# Mutations in an antibody Fv modelled against a Bacillus group-specific protein

The target was a group-specific protein from Bacillus, or possibly one domain of it: MEHLEKVNRPQNLDEFIQQRCIVAIDKKIEAQLFYKACMKAFGLTKVSFIGTRTFYKNLKNMGLVLKKSNNNKIYIFGLTLK

The starting antibody Fv was: VH: QVQLVQSGAEVKKPGSSVKVSCKASGGTSSSYAISWVRQAPGQGLEWMGWIFPKYDLINYAQKFQGRVIITADESSNTAYMELNSLKSEDTAVYYCAKFTATYIVVGGDDKLEFEFIWGQGTMVTVSS VL: DIVLTQTPLSLPVSLGDQASISCRSSQSISPSSPFIQLHWYLQKPGQSPKLLIYKISNRSSGVPDRFSGSGSGTDFTLKISRVEAEDLGVYFCSQFNFMKYMTFGAGTKLELK

Modelled complex:
């Protein structure tokens, strides 16, 4: 039986979204902010996780919509952080 | 209660265009998306595209890319679907559908709100 | 795109029968996924489709409890415990990618013998 308290960290994007996000059609979040929150939740250093360009590509492959807004920032549509 | 009312039936010649309207009434939420789906006589449902007016997000089915234009007028709560270069194969009932969705995980329980409401359909007949 | 294969395409029944309709997807769909979702619609004769079951197993408002949805992975099932005349029509399974696209199965016509 486990005698050490396990860290209840999400292990992948699916778990992070389920545990730490609100998913709704009227939500959006800045992609940079989401990237930082995700890396923090995984307990990863910058070197351990691929940079923002590859991360955004992985989000798109997952089915999320990313678009650049009028303020030249990239937003992820359909979710936000809790 | 929300209702979607579509424009009336149309008869068109090959090569022309049709623009079908879809007006939402009874609801006041601006946080929704409008999907367009067609059904040829005796056939199944075929998704054409959708629009989320709040963020001006639009996506078209690959089959219709280049022929369909979906727009919305928020001031009148009306969405439009225009299909160009009509062929006899485009004879179908055209539906709009409104959806909203919110998913919240709270502890071990999911709170899920989902609504998907269809308009009455608009028959478009393309014949010589 | 995700392809949905429904079986059977026609399901003749007597009133009071149990009915079961299958939908197989070309890709796995998780019950917990917020992005790729499986839904069921009923289209009664002469009517527009109406949402019946959303996210595999949740009944839409006003849907009787004789309707149930289940499944995981690539295999999904809609069951009607006791068919009533008002249940006749065409049942469609549908895949919904939250912000991108939808696809539909070919439909299953529930009809009297």
């Amino acid at each position: 039986m486990e005698h050490l308290e396990k860290v209840n960290r999400p292990q992948n994007l699916d778990e992070f979204i389920q545990q730490r996000c609100i998913v709704a059609i009227d939500k959006k979040i800045e992609a940079q902010l989401f990237y930082k929150a995700c890396m923090k939740a995984f307990g990863l250093t910058k070197v351990s996780f691929i940079g923002t360009r590859t991360f955004y590509k992985n989000l798109k492959n997952m089915g999320l919509v990313l678009k650049k807004s009028n303020n030249n920032k990239i937003y992820i549509f359909g979710l936000t952080l809790k | 209660q929300v209702q979607l009312v579509q424009s009336g039936a149309e008869v068109k010649k090959p090569g022309s265009s049709v623009k079908v309207s879809c007006k939402a009434s009874g609801g006041t939420s601006s946080s929704y998306a409008i999907s367009w789906v067609r059904q040829a006589p005796g056939q199944g449902l075929e998704w054409m595209g959708w629009i989320f007016p709040k963020y001006d997000l639009i996506n078209y089915a690959q089959k219709f890319q280049g022929r369909v234009i979906i727009t919305a007028d928020e001031s009148s709560n009306t969405a439009y679907m225009e299909l160009n270069s009509l062929k006899s194969e485009d004879t179908a009932v055209y539906y709009c559908a409104k959806f909203t969705a919110t998913y919240i995980v709270v502890g071990g329980d999911d709170k899920l709100e989902f609504e998907f409401i269809w308009g009455q359909g608009t028959m478009v007949t393309v014949s010589s | 795109d995700i392809v949905l294969t429904q079986t059977p395409l026609s399901l003749p029944v007597s009133l009071g029968d149990q009915a079961s309709i299958s939908c197989r997807s070309s890709q796995s769909i998780s019950p917990s996924s917020p992005f790729i979702q499986l839904h069921w619609y009923l289209q009664k004769p002469g009517q527009s489709p109406k949402l019946l079951i959303y996210k595999i197993s949740n009944r839409s408002s006003g849907v009787p409890d004789r309707f149930s949805g289940s499944g995981s992975g690539t295999d999904f099932t809609l069951k009607i415990s006791r068919v009533e005349a008002e249940d006749l029509g065409v049942y469609f399974c549908s895949q919904f990618n939250f912000m991108k696209y939808m696809t539909f199965g070919a439909g299953t016509k529930l009809e009297l013998k």

Numbering is sequential along each chain, and residues without a heavy-chain or light-chain label belong to the target. All structures and binding effects were computed and would need confirming by experiment.

The site centred on the strand residues Val23 and Ala24 and the loop residues Ile25 and Asp26. In the starting model, heavy-chain CDR-H3 paired with the backbone of Val23 and Ile25, while CDR-H2 reached Asp26, Lys28 and Phe77. The light-chain loops covered a largely nonpolar surface that included Ile17, Val23, Leu64, Val65 and Gly78. Each candidate was made from, and compared with, the best design so far, called the template.

Candidate 1. With heavy-chain Val105Ile, the modelled interface was likely as good as the template's, and the template was kept. The CDR-H3 valine had rested against Gln18 and hydrogen-bonded through its backbone to Lys82. Isoleucine held neither contact steadily, which suggested that these contacts were dispensable.

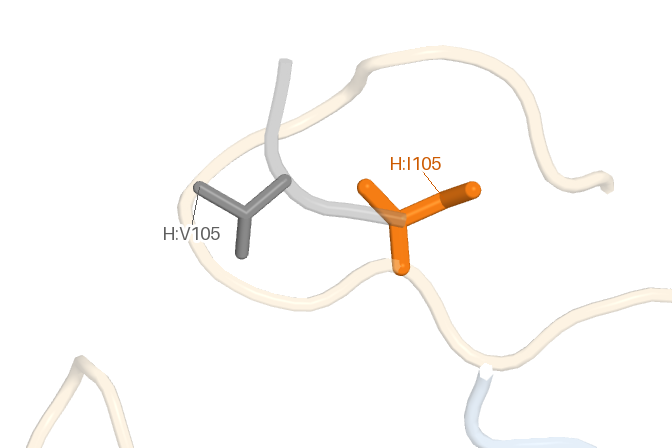
Heavy-chain Val105Ile, with the old binder laid onto the new pose and no target residue in range (old side chains are gray, new ones orange and target residues, where drawn, blue). Here and below, any dashes link polar atoms that lie close in one sampled model; the discussion ignores those that don't recur across predictions.

Candidate 2. The light-chain Ile36Leu variant was predicted to bind better than the template, and replaced it. Neither side chain at this CDR-L1 position made a lasting target contact, but heavy-chain Trp50 now met Ile25. The effect was presumably indirect, perhaps through altered packing within the Fv.

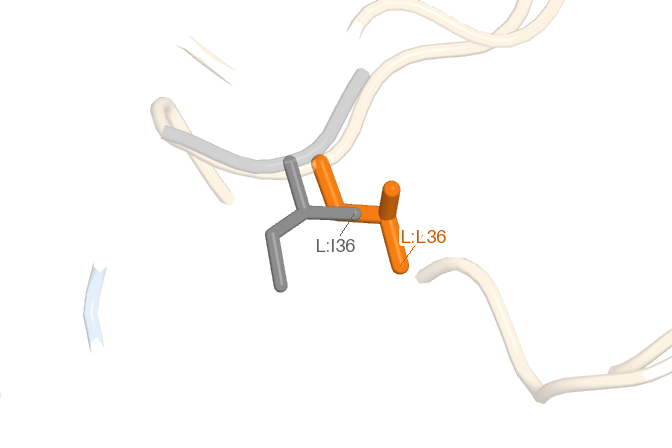
Light-chain Ile36Leu, with no target residue near enough to draw.

Candidate 3. For heavy-chain Ala101Gln, the predicted effect was detrimental. Glutamine kept this CDR-H3 position's backbone hydrogen bond with Ile25 and added a bond to the Val23 backbone. Among other shifts, heavy-chain Trp50 left Ile25 and light-chain Met99 left Val65, so lost packing may have outweighed the new contacts.

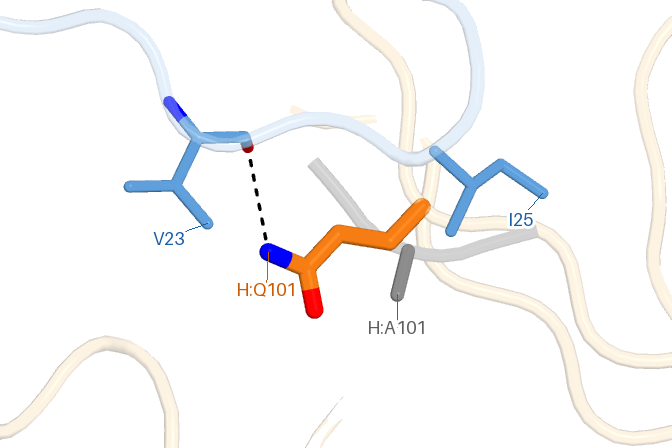
Heavy-chain Ala101Gln beside target Val23 and Ile25.

Candidate 4. According to the structural model, heavy-chain Tyr103Val decreased binding. The CDR-H3 tyrosine had paired backbone to backbone with Val23, whereas valine only grazed Ile22 and Val23. Valine has the same backbone groups, so the larger side chain may have helped hold the loop in place.

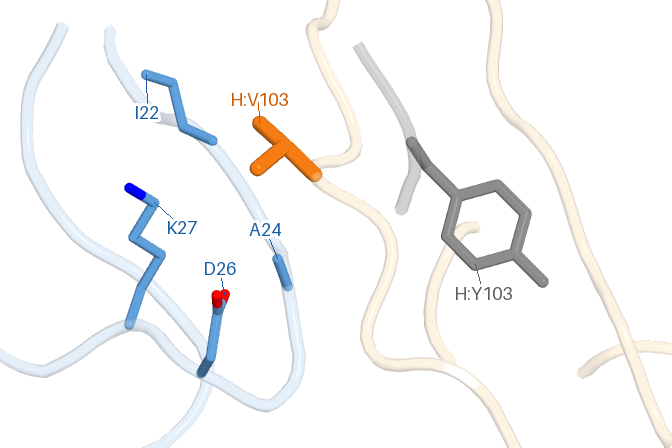
Heavy-chain Tyr103Val with target Ile22, Ala24, Asp26 and Lys27, the old binder laid onto the new pose.

Candidate 5. With light-chain Phe98Arg, the modelled interface was likely far worse than the template's. The CDR-L3 phenylalanine had lain across Val23, Ala24, Ile25 and Gly78. The variant could not be placed reliably, leaving its contacts unknown, but such a nonpolar patch would offer little compensation for burying a charge.

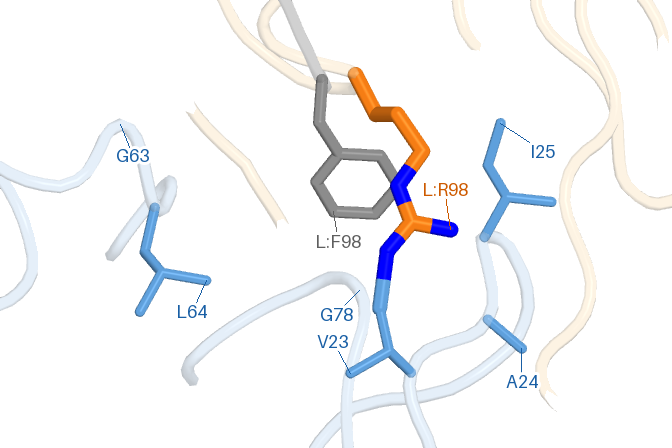
Light-chain Phe98Arg among target Val23, Ala24, Ile25, Gly63, Leu64 and Gly78.

Candidate 6. The variant combining heavy-chain Ser31His and Phe99Tyr was predicted to be a worse binder than the template. Histidine in CDR-H1 still touched Asp26, and tyrosine in CDR-H3 still touched Ile25. Heavy-chain Trp50 lost Ile25 and light-chain Met99 lost Val65, but the cost could not be assigned to either mutation.

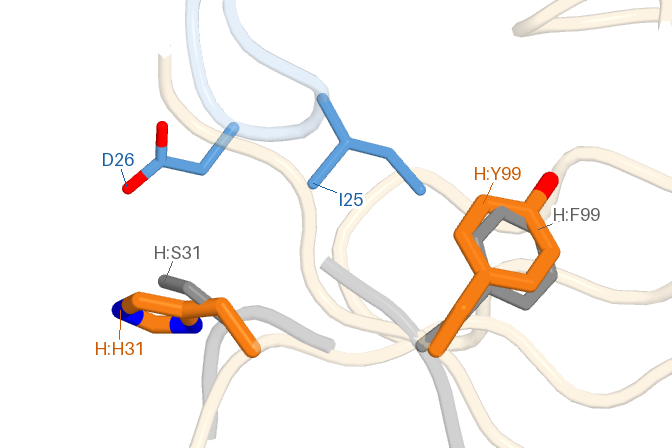
Heavy-chain Ser31His and Phe99Tyr with target Ile25 and Asp26.

Candidate 7. For heavy-chain Tyr103Phe, the computed effect was inconsequential. Phenylalanine preserved the backbone bond with Val23 and also packed against that residue, although heavy-chain Ser31 lost Asp26 and heavy-chain Phe52 lost Ile25. Set beside the valine result, this suggested that the ring mattered more than its hydroxyl in this template.

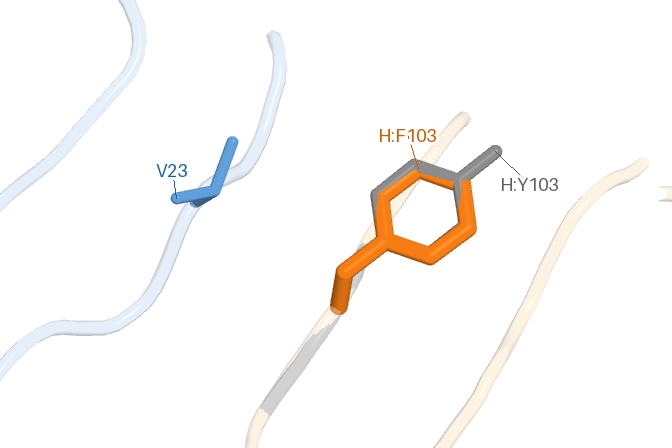
Heavy-chain Tyr103Phe beside target Val23.

Candidate 8. In the model, heavy-chain Tyr55Asp and Asp110Glu together increased binding, and both were carried forward. The CDR-H2 tyrosine had hydrogen-bonded to the Asp26 backbone and leaned on Asp26, Lys28 and Phe77. Aspartate kept the Phe77 contact and formed a salt bridge with Lys28, while heavy-chain Ser31 gained a hydrogen bond to Asp26. Heavy-chain position 110, in CDR-H3, had no stable target contact before or after. Charge pairing was a plausible explanation, but neither mutation was tested alone.

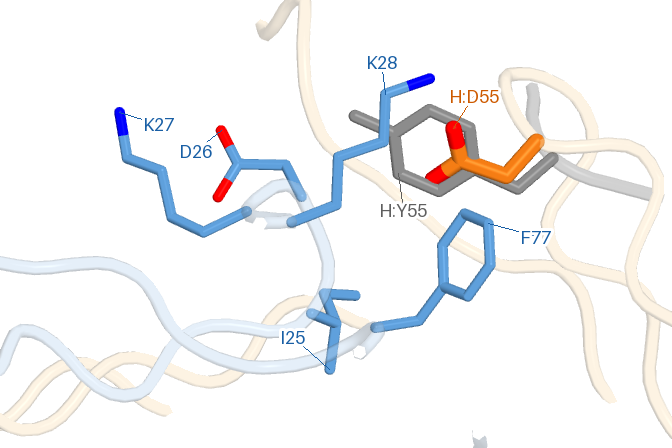
Heavy-chain Tyr55Asp with target Ile25, Asp26, Lys27, Lys28 and Phe77.

Candidate 9. With heavy-chain Ile104Tyr, the modelled interface was likely better, and this design became the template. The CDR-H3 isoleucine had touched Ile22 and Lys82, whereas tyrosine touched only Ile22. However, heavy-chain Tyr103 gained a hydrogen bond to Gln18, and the heavy-chain Asp56 backbone gained one to Lys67. The benefit may therefore have come from how the loops settled.

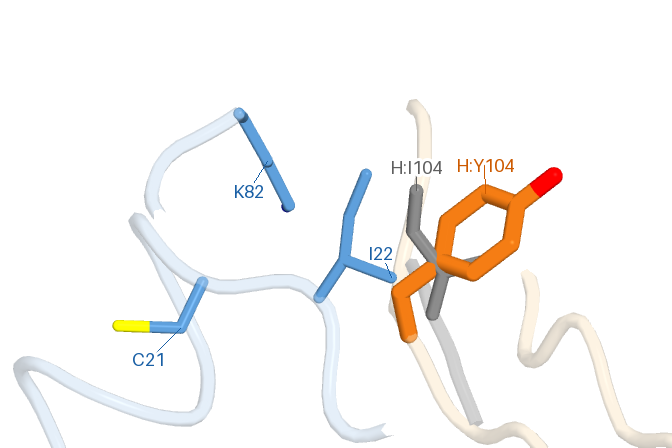
Heavy-chain Ile104Tyr near target Cys21, Ile22 and Lys82.

Candidate 10. The heavy-chain Ile58Thr variant was predicted to bind about as well as the template, and was not adopted. Neither residue at this CDR-H2 position engaged the target steadily, consistent with its tolerating a smaller, more polar side chain.

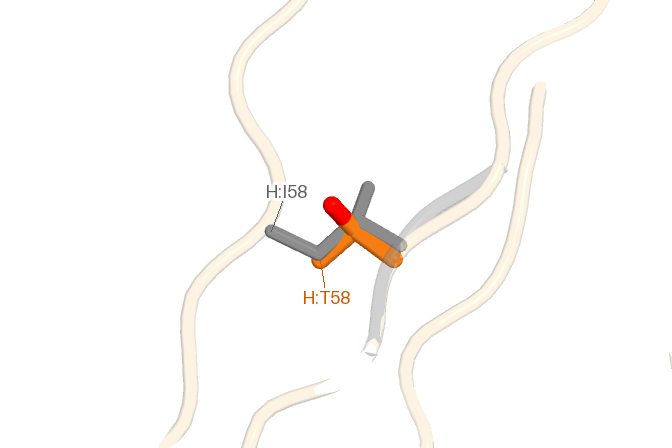
Heavy-chain Ile58Thr, with no target residue close enough to show.

Candidate 11. For heavy-chain Ile58Thr combined with heavy-chain Ala101Gln, the predicted effect was negligible. Threonine again lacked a lasting contact, and glutamine retained the backbone bond with Ile25. Heavy-chain Lys54 gained a bond to the Asp26 backbone, while heavy-chain Asp56 lost its bond to Lys67. The earlier glutamine penalty was absent, but both the template and the accompanying mutation differed, so the reason was unclear.

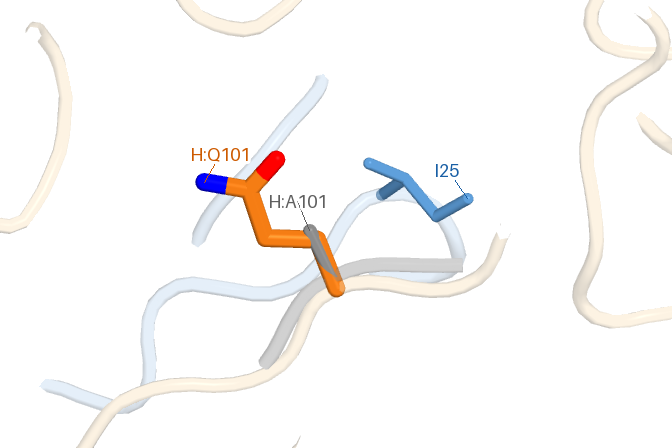
Heavy-chain Ala101Gln beside target Ile25.

Candidate 12. According to the structural model, light-chain Ile56Thr left binding essentially unaffected. This CDR-L2 position formed no persistent target contact with either side chain, so there was apparently little to lose.

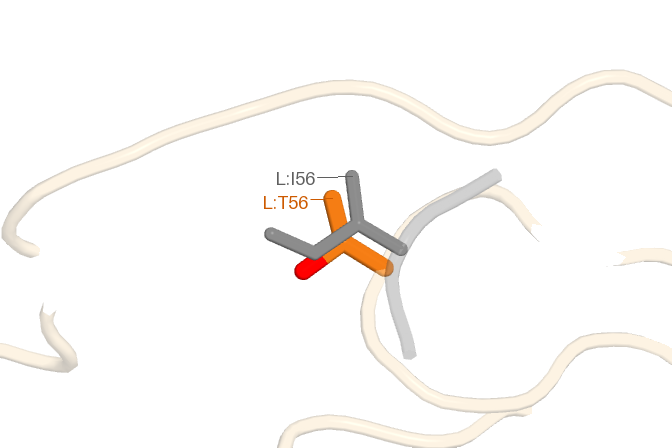
Light-chain Ile56Thr, with no target residue in drawing range.

Candidate 13. With light-chain Ser60Ala, the modelled interface was likely equal to the template's. The mutation removed a CDR-L2 hydroxyl that had no steady partner on the target, and alanine added no contact.

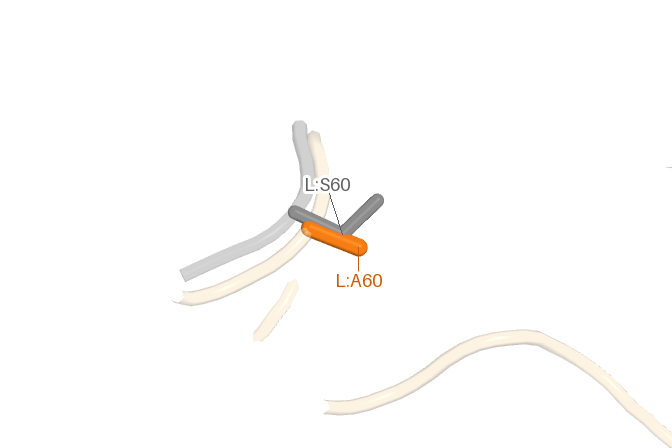
Light-chain Ser60Ala, with no target residue near enough to appear.

Candidate 14. The variant carrying heavy-chain Phe99Tyr and Ala101Gln was expected to bind less well than the template. Both positions kept their contacts with Ile25. Despite some gains elsewhere, light-chain Phe98 lost its packing against Gly63, and light-chain Met99 its backbone bond to that residue. Both candidates containing heavy-chain Phe99Tyr had thus fared worse, although neither isolated it.

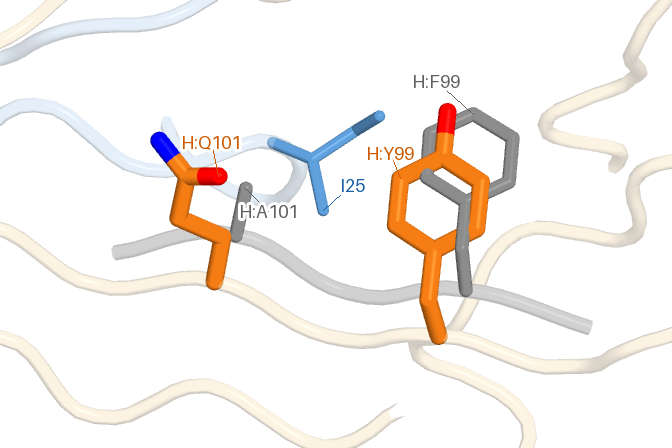
Heavy-chain Ala101Gln and Phe99Tyr with target Ile25.

Candidate 15. For heavy-chain Asp109Thr, the computed effect was inconsequential. Neither residue contacted the target consistently, which suggested that the negative charge at this CDR-H3 position contributed little.

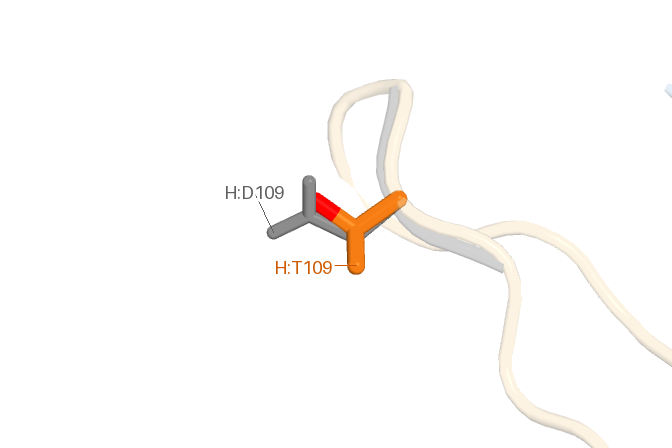
Heavy-chain Asp109Thr, with no target residue close enough to draw.

Candidate 16. In the model, heavy-chain Tyr103Arg greatly decreased binding. Tyrosine had supplied both the hydrogen bond to Gln18 and the backbone pairing with Val23. No trustworthy pose emerged for the variant, so it could only be inferred that a flexible, charged side chain was a poor substitute for the ring.

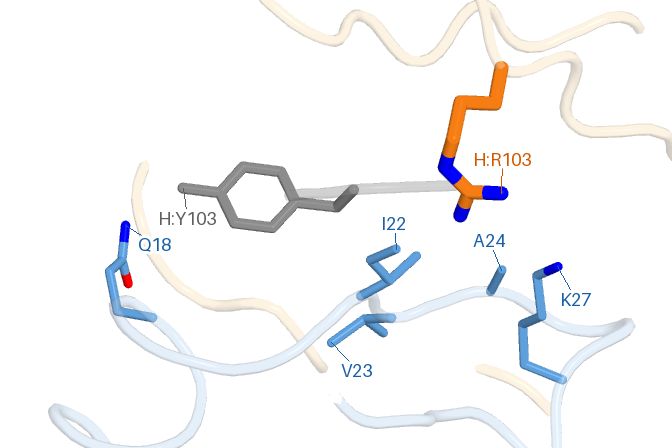
Heavy-chain Tyr103Arg laid onto the earlier design's pose, with target Gln18, Ile22, Val23, Ala24 and Lys27.

Candidate 17. With heavy-chain Val105Asp, the modelled interface was likely much worse than the template's. Aspartate gave up the Gln18 and Lys82 contacts, as isoleucine had done without penalty. Here the losses spread along the loop: heavy-chain Ala101, Thr102 and Tyr103 lost interactions with target Ile25, Ala24 and Gln18, respectively. A charge that favors water may have unseated this stretch of CDR-H3.

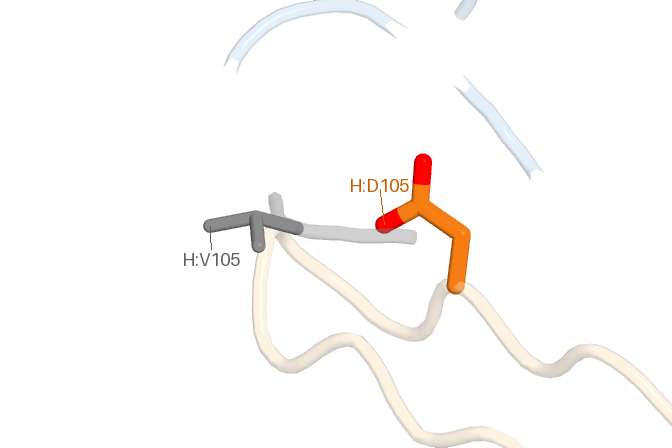
Heavy-chain Val105Asp, with the old binder laid onto the new pose and no target residue in range.

Candidate 18. The light-chain Phe98Val variant was predicted to be a far worse binder than the template. Phenylalanine had covered Val23, Ala24, Ile25, Gly63, Leu64 and Gly78, while valine only brushed part of that patch. Backbone bonds from heavy-chain Ala101 to Ile25 and from light-chain Met99 to Gly63 also disappeared. Nonpolar character was apparently insufficient without the reach of the ring.

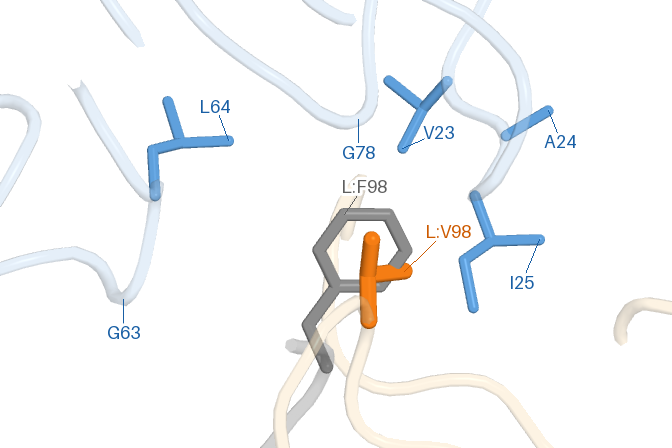
Light-chain Phe98Val among target Val23, Ala24, Ile25, Gly63, Leu64 and Gly78.

The best design was candidate 9, which carried light-chain Ile36Leu and heavy-chain Tyr55Asp, Ile104Tyr and Asp110Glu. It was predicted to bind far better than the starting Fv, with moderate confidence in the modelled interface.

Its sequence was: VH: QVQLVQSGAEVKKPGSSVKVSCKASGGTSSSYAISWVRQAPGQGLEWMGWIFPKDDLINYAQKFQGRVIITADESSNTAYMELNSLKSEDTAVYYCAKFTATYYVVGGDEKLEFEFIWGQGTMVTVSS VL: DIVLTQTPLSLPVSLGDQASISCRSSQSISPSSPFLQLHWYLQKPGQSPKLLIYKISNRSSGVPDRFSGSGSGTDFTLKISRVEAEDLGVYFCSQFNFMKYMTFGAGTKLELK

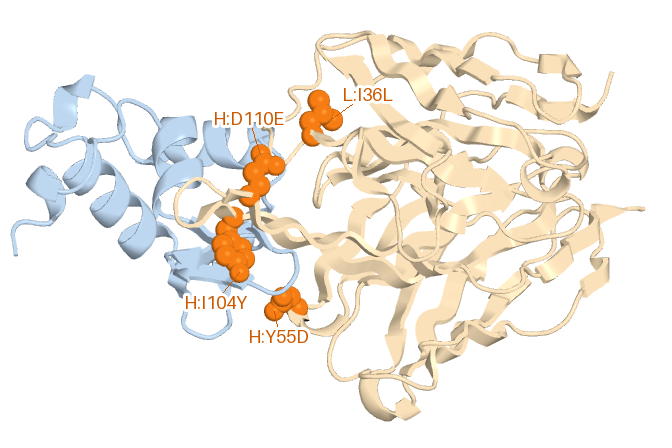
The whole final complex, with the target pale blue, the binder pale orange and side chains that differ from the start as orange spheres.

Overall, the predictions favored a binder that covered the nonpolar patch around Val23, Ile25 and Gly78 and paired CDR-H3 with the target backbone through heavy-chain positions 101 and 103. They favored phenylalanine at light-chain 98, an aromatic ring at heavy-chain 103, and valine or isoleucine at heavy-chain 105. Tyrosine was preferred to isoleucine at heavy-chain 104, beside Ile22, and leucine at light-chain 36 appeared to help indirectly. Aspartate at heavy-chain 55 complemented Lys28, although its predicted benefit was seen only together with heavy-chain Asp110Glu.

The predictions weighed most heavily against arginine or valine at light-chain 98, arginine at heavy-chain 103 and aspartate at heavy-chain 105, and also disfavored valine at heavy-chain 103. They supported keeping heavy-chain Phe99 and Ala101 beside target Ile25, since no candidate that enlarged either improved on its template. The substitutions tried at heavy-chain 58 and 109 and light-chain 56 and 60, all without lasting target contacts, made little predicted difference.